Target, flagellar protein FliT from Paucidesulfovibrio: MSSALELLEQATCTAQEEMRLLREGDLDGAAELARRREFLVAESWRLRDESVEKRMLEALQRLQDLHQGIVGEARRQREDVRQELQQLQGKRKRSVAYGSQRRHPGAGMPRFVNRMG

Starting nanobody, numbered sequentially along the chain: QVQLVESGGGLVQAGGSLRLSCAASGFTAGSYTLYWYRQAPGKEREWVAAISSGGDNIRYADSVKGRFTISRDNAKNTVYLQMNSLKPEDTAVYYCNVIILNLGIFISEYWGQGTQVTVSA

Co-folded model of the target and the binder:
């Protein structure tokens, strides 16, 4: 198998692992694999051989299909994170407002003011 | 719209050092793999080194391994080739090259104009 086809096979395996990490919520790990996949595809092009061009284009088409799935899953994961952050921000705002309304009637200044007094 | 400009070439004695720069404009920093190639007179262009977009994947040709170091500064959108222990066989025009893969079926390939490195005995 030519070096270029081997690199595209590795890119395909990387894409499949990338999808698995995305589904597990490991966004940093998936991002690292996405960069590795890009590098492997670029290297496959550098090492391309005319004798395997048709097979390379078929592998690139399969990688395109995997990429579309990855983009969809990454979008879903980003939306989940955005919604979670909005919920946490809402909890913080309610907590602050609730705490502000818990003033003690006579406790505005519990410590003795300097009155010399 | 996109441009690659090499610099840092020159004349140096064997055993010396040079640092080449490839300044990229029109490319999104950190989004591309960059290659250094070289071409000696009368010879075919040959690959020298590669660096991935994040700088975490690096490859060298056997003839330069241990002597050359590729690095990148994505804040400046610039890639460097530190060349140490230079030999007369390293004499060549050095080019940077970027390959952009769009949708897996469109390959855009960009080359700089090159910078001359001459290593005297």
């Amino acid at each position: 198998m030519s070096s270029a086809l081997e690199l595209l096979e590795q890119a395909t395996c990387t894409a499949q692992e990338e999808m698995r990490l995305l589904r597990e919520g490991d966004l940093d790990g998936a991002a690292e694999l996405a960069r590795r996949r890009e590098f492997l595809v670029a290297e496959s092009w550098r090492l391309r051989d005319e004798s395997v061009e048709k097979r390379m284009l078929e592998a690139l088409q399969r990688l395109q299909d995997l990429h579309q799935g990855i983009v969809g899953e990454a979008r879903r994961q980003r939306e989940d994170v955005r919604q979670e952050l909005q919920q946490l921000q809402g909890k913080r705002k309610r907590s602050v407002a609730y705490g502000s309304q818990r003033r003690h009637p006579g406790a505005g200044m519990p410590r003795f003011v300097n009155r010399m007094g | 719209q996109v441009q690659l400009v090499e610099s840092g070439g020159g004349l140096v004695q064997a055993g010396g050092s040079l640092r080449l720069s490839c300044a990229a404009s029109g490319f999104t920093a950190g989004s591309y793999t960059l290659y250094w190639y070289r071409q000696a007179p009368g010879k075919e262009r040959e690959w020298v080194a590669a660096i991935s977009s994040g700088g975490d994947n690096i490859r060298y040709a056997d003839s330069v391994k241990g002597r050359f170091t590729i690095s990148r500064d994505n804040a400046k959108n610039t890639v460097y080739l530190q060349m140490n222990s230079l030999k007369p066989e390293d004499t060549a025009v050095y080019y940077c090259n970027v390959i952009i893969l769009n949708l897996g079926i469109f390959i855009s390939e960009y080359w700089g104009q090159g910078t001359q490195v001459t290593v005297s005995a």

The site comprised two helical stretches of FliT, R35 to R46 and L60 to H67, plus the loop residue R48. Initially, the nanobody's CDR1 and CDR2 met target E38, F39, A42, E43 and R46, while CDR3 lay against target W45. All structures and outcomes here were computed, and none was tested experimentally. Each variant was built from and compared with the template, the best design so far.

## Variant 1

The CDR3 mutations L103->E and I107->T decreased predicted affinity. Position 103 remained peripheral, near target Q64, but T107 lost the isoleucine's contact with target W45, and the nanobody repositioned. A small polar residue may cover that indole poorly.

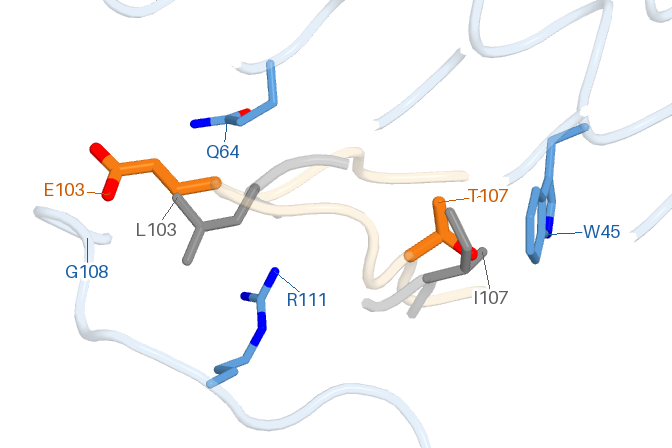
L103->E and I107->T near target W45 and Q64, with old side chains gray, new ones orange and target residues blue. Only one of the repeated predictions is pictured each time, with dashes for its possible hydrogen bonds; the discussion ignores those that don't recur across predictions.

## Variant 2

With Y35->L in CDR1 and R59->Y in CDR2, predicted affinity fell sharply, and no reliable complex was modelled. Y35 had hydrogen-bonded to target A42 and E43 and rested against R46; binder R59 had touched target F39 and formed a salt bridge with E43. Both polar links to E43 were thus altered together.

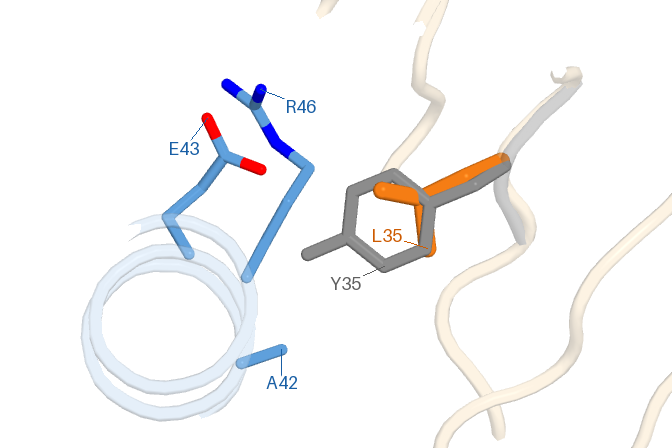
Y35->L, overlaid on the template's pose, with target A42, E43 and R46.

## Variant 3

Pairing Y35->L with L103->P left predicted affinity about unchanged. In a shifted complex, L35 lost the tyrosine's hydrogen bonds but still touched target R46, while P103 only grazed target Q64. Leucine was therefore tolerable here, which cast suspicion on R59->Y in variant 2.

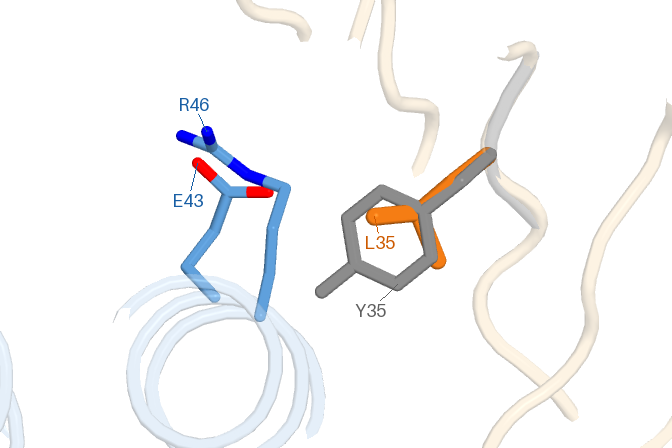
Y35->L beside target E43 and R46.

## Variant 4

T33->E in CDR1 and D56->S in CDR2 gave a much weaker expected binder, whose placement was uncertain. D56 had scarcely reached target R35, whereas T33 had hydrogen-bonded to target E38 and fitted against F39 and A42. A longer, acidic side chain there could cause both crowding and repulsion.

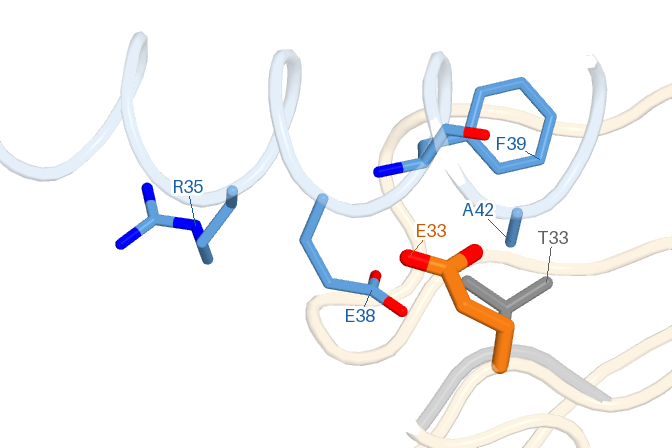
T33->E, overlaid on the template's pose, with target R35, E38, F39 and A42.

## Variant 5

Together, S52->I, R59->Y and L103->E were predicted to diminish binding greatly. No dependable structure emerged. The CDR2 residues S52 and R59 had both bordered target F39. R59->Y had now accompanied two large losses, although never alone.

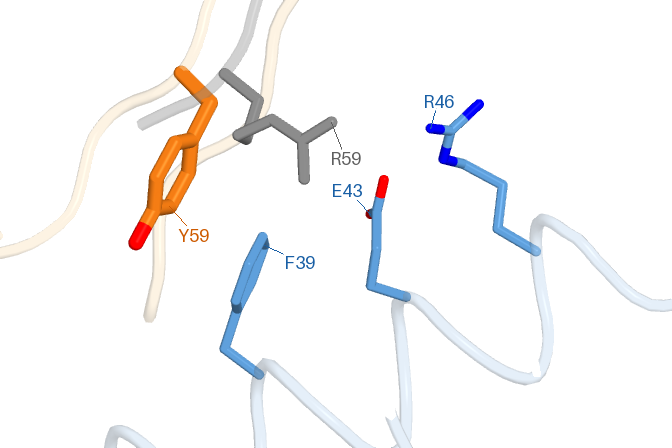
R59->Y with target F39, E43 and R46.

## Variant 6

Predicted affinity increased with N57->E in CDR2 and I107->P in CDR3, and this variant became the template. E57 kept the contact with target F39 and added a salt bridge to R36. P107 still covered target W45, and binder F106 reached target L57. Charge pairing and a stiffer loop were both plausible contributors.

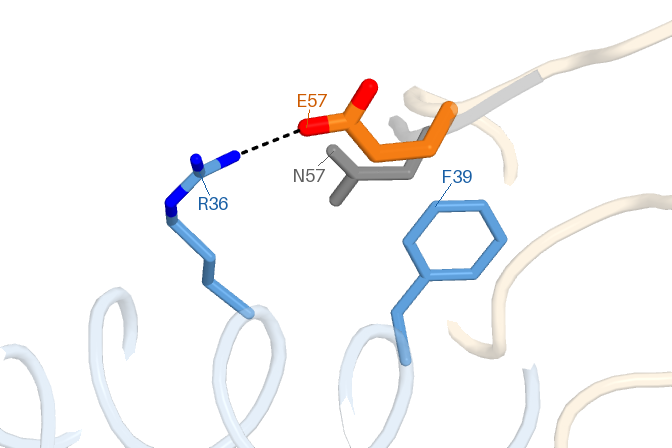
N57->E beside target R36 and F39.

## Variant 7

G30->R in CDR1 and I105->V in CDR3 were predicted to boost binding, and both were carried forward. Position 30 made no lasting contact before or after. I105 had skimmed target L57, L60 and Q61, but V105 nestled among L60, L63, Q64 and H67, suggesting a better hydrophobic fit. Binder S31 and S53 replaced T33 as hydrogen-bond partners of target E38.

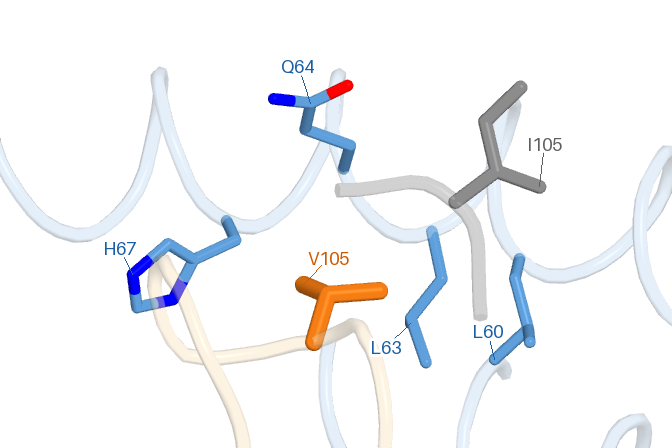
I105->V among target L60, L63, Q64 and H67.

## Variant 8

Predicted affinity was far lower with S52->I and V105->W. I52 still touched target F39, but W105 lost the valine's contact with target L63. The nanobody moved, breaking hydrogen bonds from its S31 to target E38 and its Y35 to the target A42 backbone. Added bulk at either position may have displaced it.

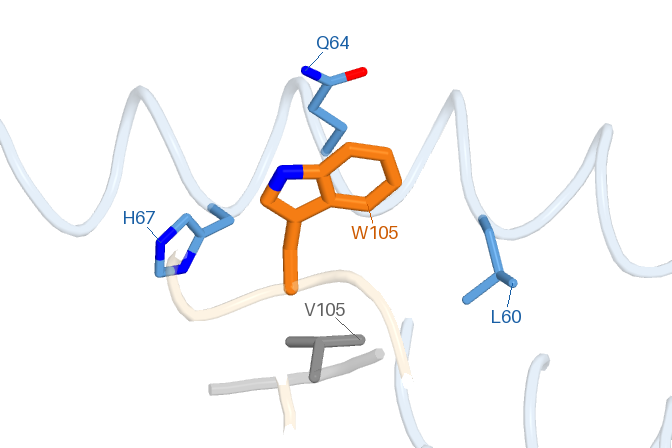
V105->W against target L60, Q64 and H67.

## Variant 9

Y32->N in CDR1, with S108->T and E109->D in CDR3, made little difference to predicted affinity. Positions 32 and 108 stayed marginal to the interface. D109 preserved the salt bridge to target R48 and hydrogen-bonded to W45 rather than lying against it, so either acid appeared adequate. The template was kept.

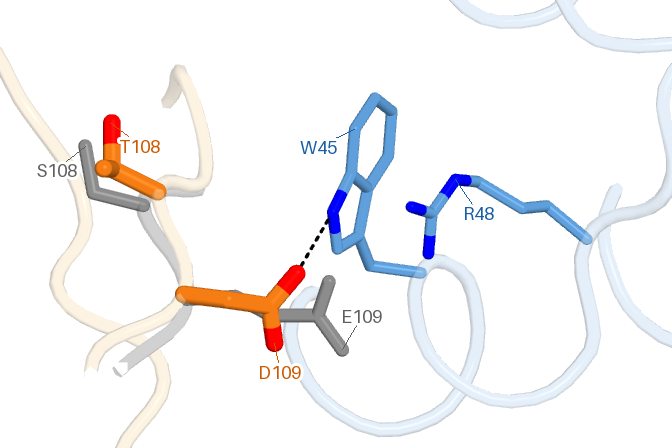
E109->D and S108->T near target W45 and R48.

## Variant 10

The variant carrying Y35->Q and V105->I was expected to be a weaker binder. I105 touched the same target residues as valine had. Q35, however, lost the hydrogen bonds to target A42 and E43 and hardly reached R46, which leucine had still covered in variant 3. Position 35 was thus the likelier cause.

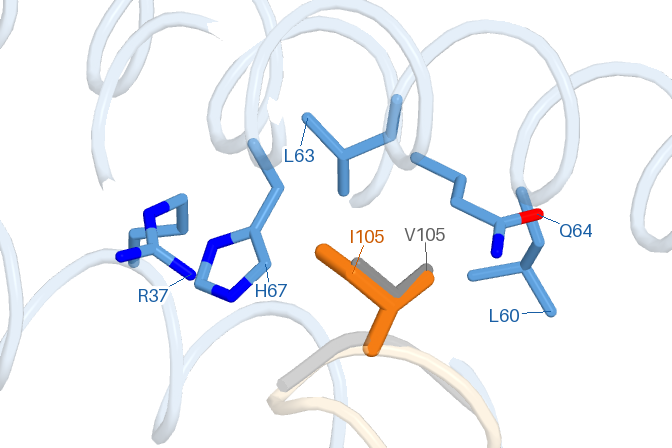
V105->I with target R37, L60, L63, Q64 and H67.

## Variant 11

Combining Y35->L, P107->L and E109->L caused a large decrease in predicted affinity, leaving the binding mode unresolved. The mutations removed the tyrosine hydroxyl, the proline against target W45 and the acid paired with target R48. Because Y35->L had been tolerated earlier, the CDR3 changes may have mattered, or the losses may have accumulated.

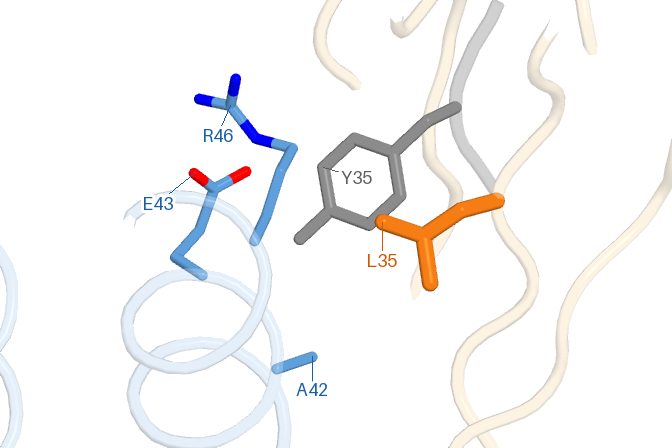
Y35->L with target A42, E43 and R46.

## Variant 12

Predicted affinity held steady after R30->S and E57->Y, and neither was retained. Position 30 again stayed clear of the target. Y57 traded the salt bridge to target R36 for packing along R35, R36 and F39, while binder D56 paired with R35. These gains may have offset the lost charge pair.

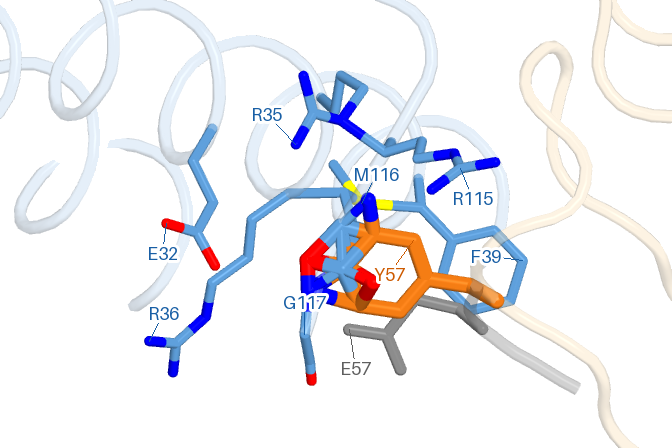
E57->Y near target R35, R36 and F39.

## Variant 13

The CDR2 mutations S53->V and R59->E were predicted to diminish binding. V53 touched target R35 but could not supply the serine's hydrogen bond to E38. E59 kept the contact with target F39 and removed a positive charge near R36, yet may have been repelled by target E43.

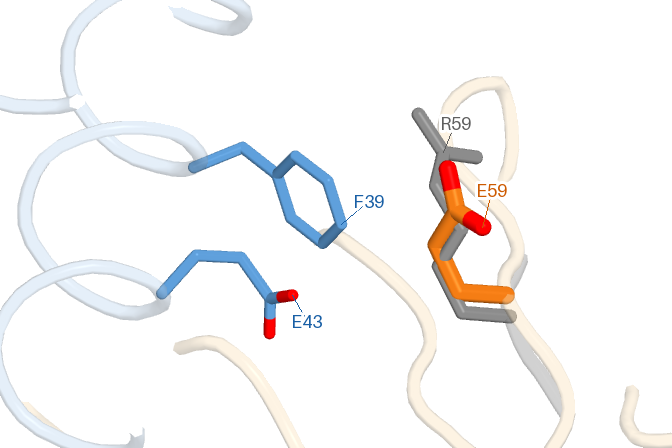
R59->E beside target F39 and E43.

## Variant 14

Y32->N, G54->S and L103->G produced a stronger expected binder, which became the template. N32 lay clear of the target, S54 brushed target R35, and G103 kept the leucine's backbone hydrogen bond to target H67. Binder D56 paired with target R35 and binder I99 reached R46, while Y35 lost some contact with target A42 and E43. These mixed changes did not clearly explain the gain.

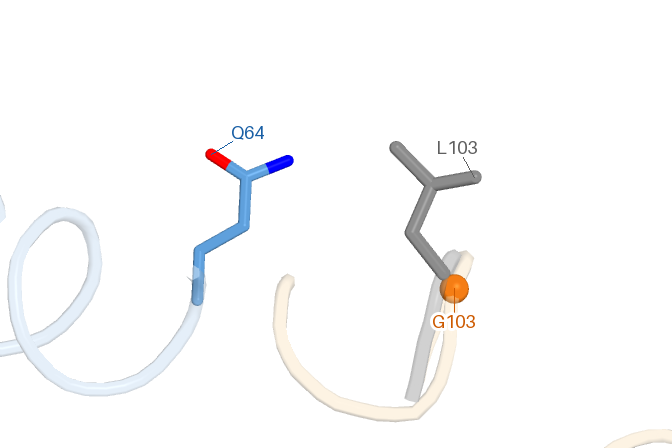
L103->G near target Q64.

## Variant 15

Predicted affinity was lower with G103->S, G104->L and P107->Y in CDR3. S103 lost the backbone hydrogen bond to target H67, L104 leaned against target Q64, and Y107 kept target W45 but gave up L60. The binder shifted, separating its S31 from target E38 and its D56 from target R35. Replacing the glycines and proline may have reshaped the loop.

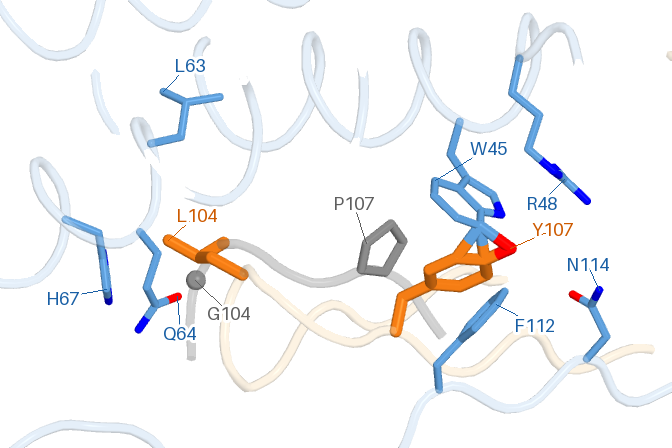
P107->Y and G104->L near target W45, L63, Q64 and H67.

## Variant 16

The CDR1 mutations A29->G and T33->V left predicted affinity essentially level, so the template stood. Position 29 remained outside the interface. V33 fitted against target F39 and A42 as threonine had, suggesting that shape mattered more than the hydroxyl in this template.

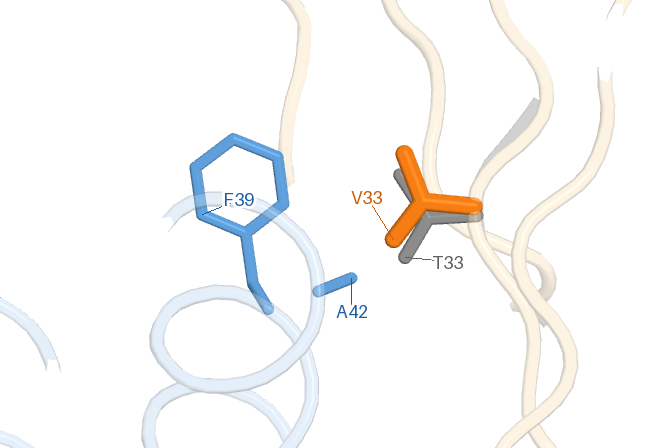
T33->V against target F39 and A42.

## Final design and target preferences

Variant 14 was the best design, with a confidently modelled interface and far higher predicted affinity than the starting nanobody. It carried G30->R, Y32->N, G54->S, N57->E, L103->G, I105->V and I107->P.

Final sequence: QVQLVESGGGLVQAGGSLRLSCAASGFTARSNTLYWYRQAPGKEREWVAAISSSGDEIRYADSVKGRFTISRDNAKNTVYLQMNSLKPEDTAVYYCNVIILNGGVFPSEYWGQGTQVTVSA

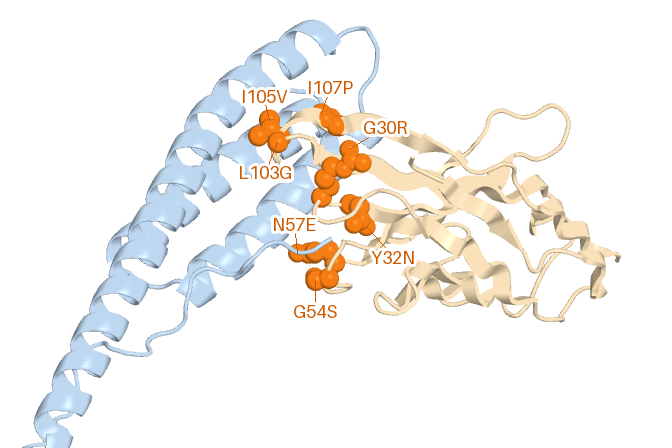
The final complex, with FliT pale blue, the nanobody pale orange and side chains that differ from the start as orange spheres.

The predictions favored nonpolar CDR3 coverage across both helical stretches: I99 and P107 against target W45, a compact aliphatic residue at 105 among target L60, L63, Q64 and H67, and F106 alongside. Around target F39, they favored small residues at binder positions 33 and 52, glutamate or tyrosine at 57, and arginine at 59. Polar partners completed the modelled interface: binder S31 for target E38, Y35 for target E43 and R46, D56 for target R35, and an acid at 109 for target R48.

Variants with lower predicted affinity suggested avoiding glutamate at 33, glutamine at 35, isoleucine at 52, tryptophan at 105, replacement of R59, and loss of the contacts made by 107 and 109. Every variant combined mutations, so these preferences remained inferences.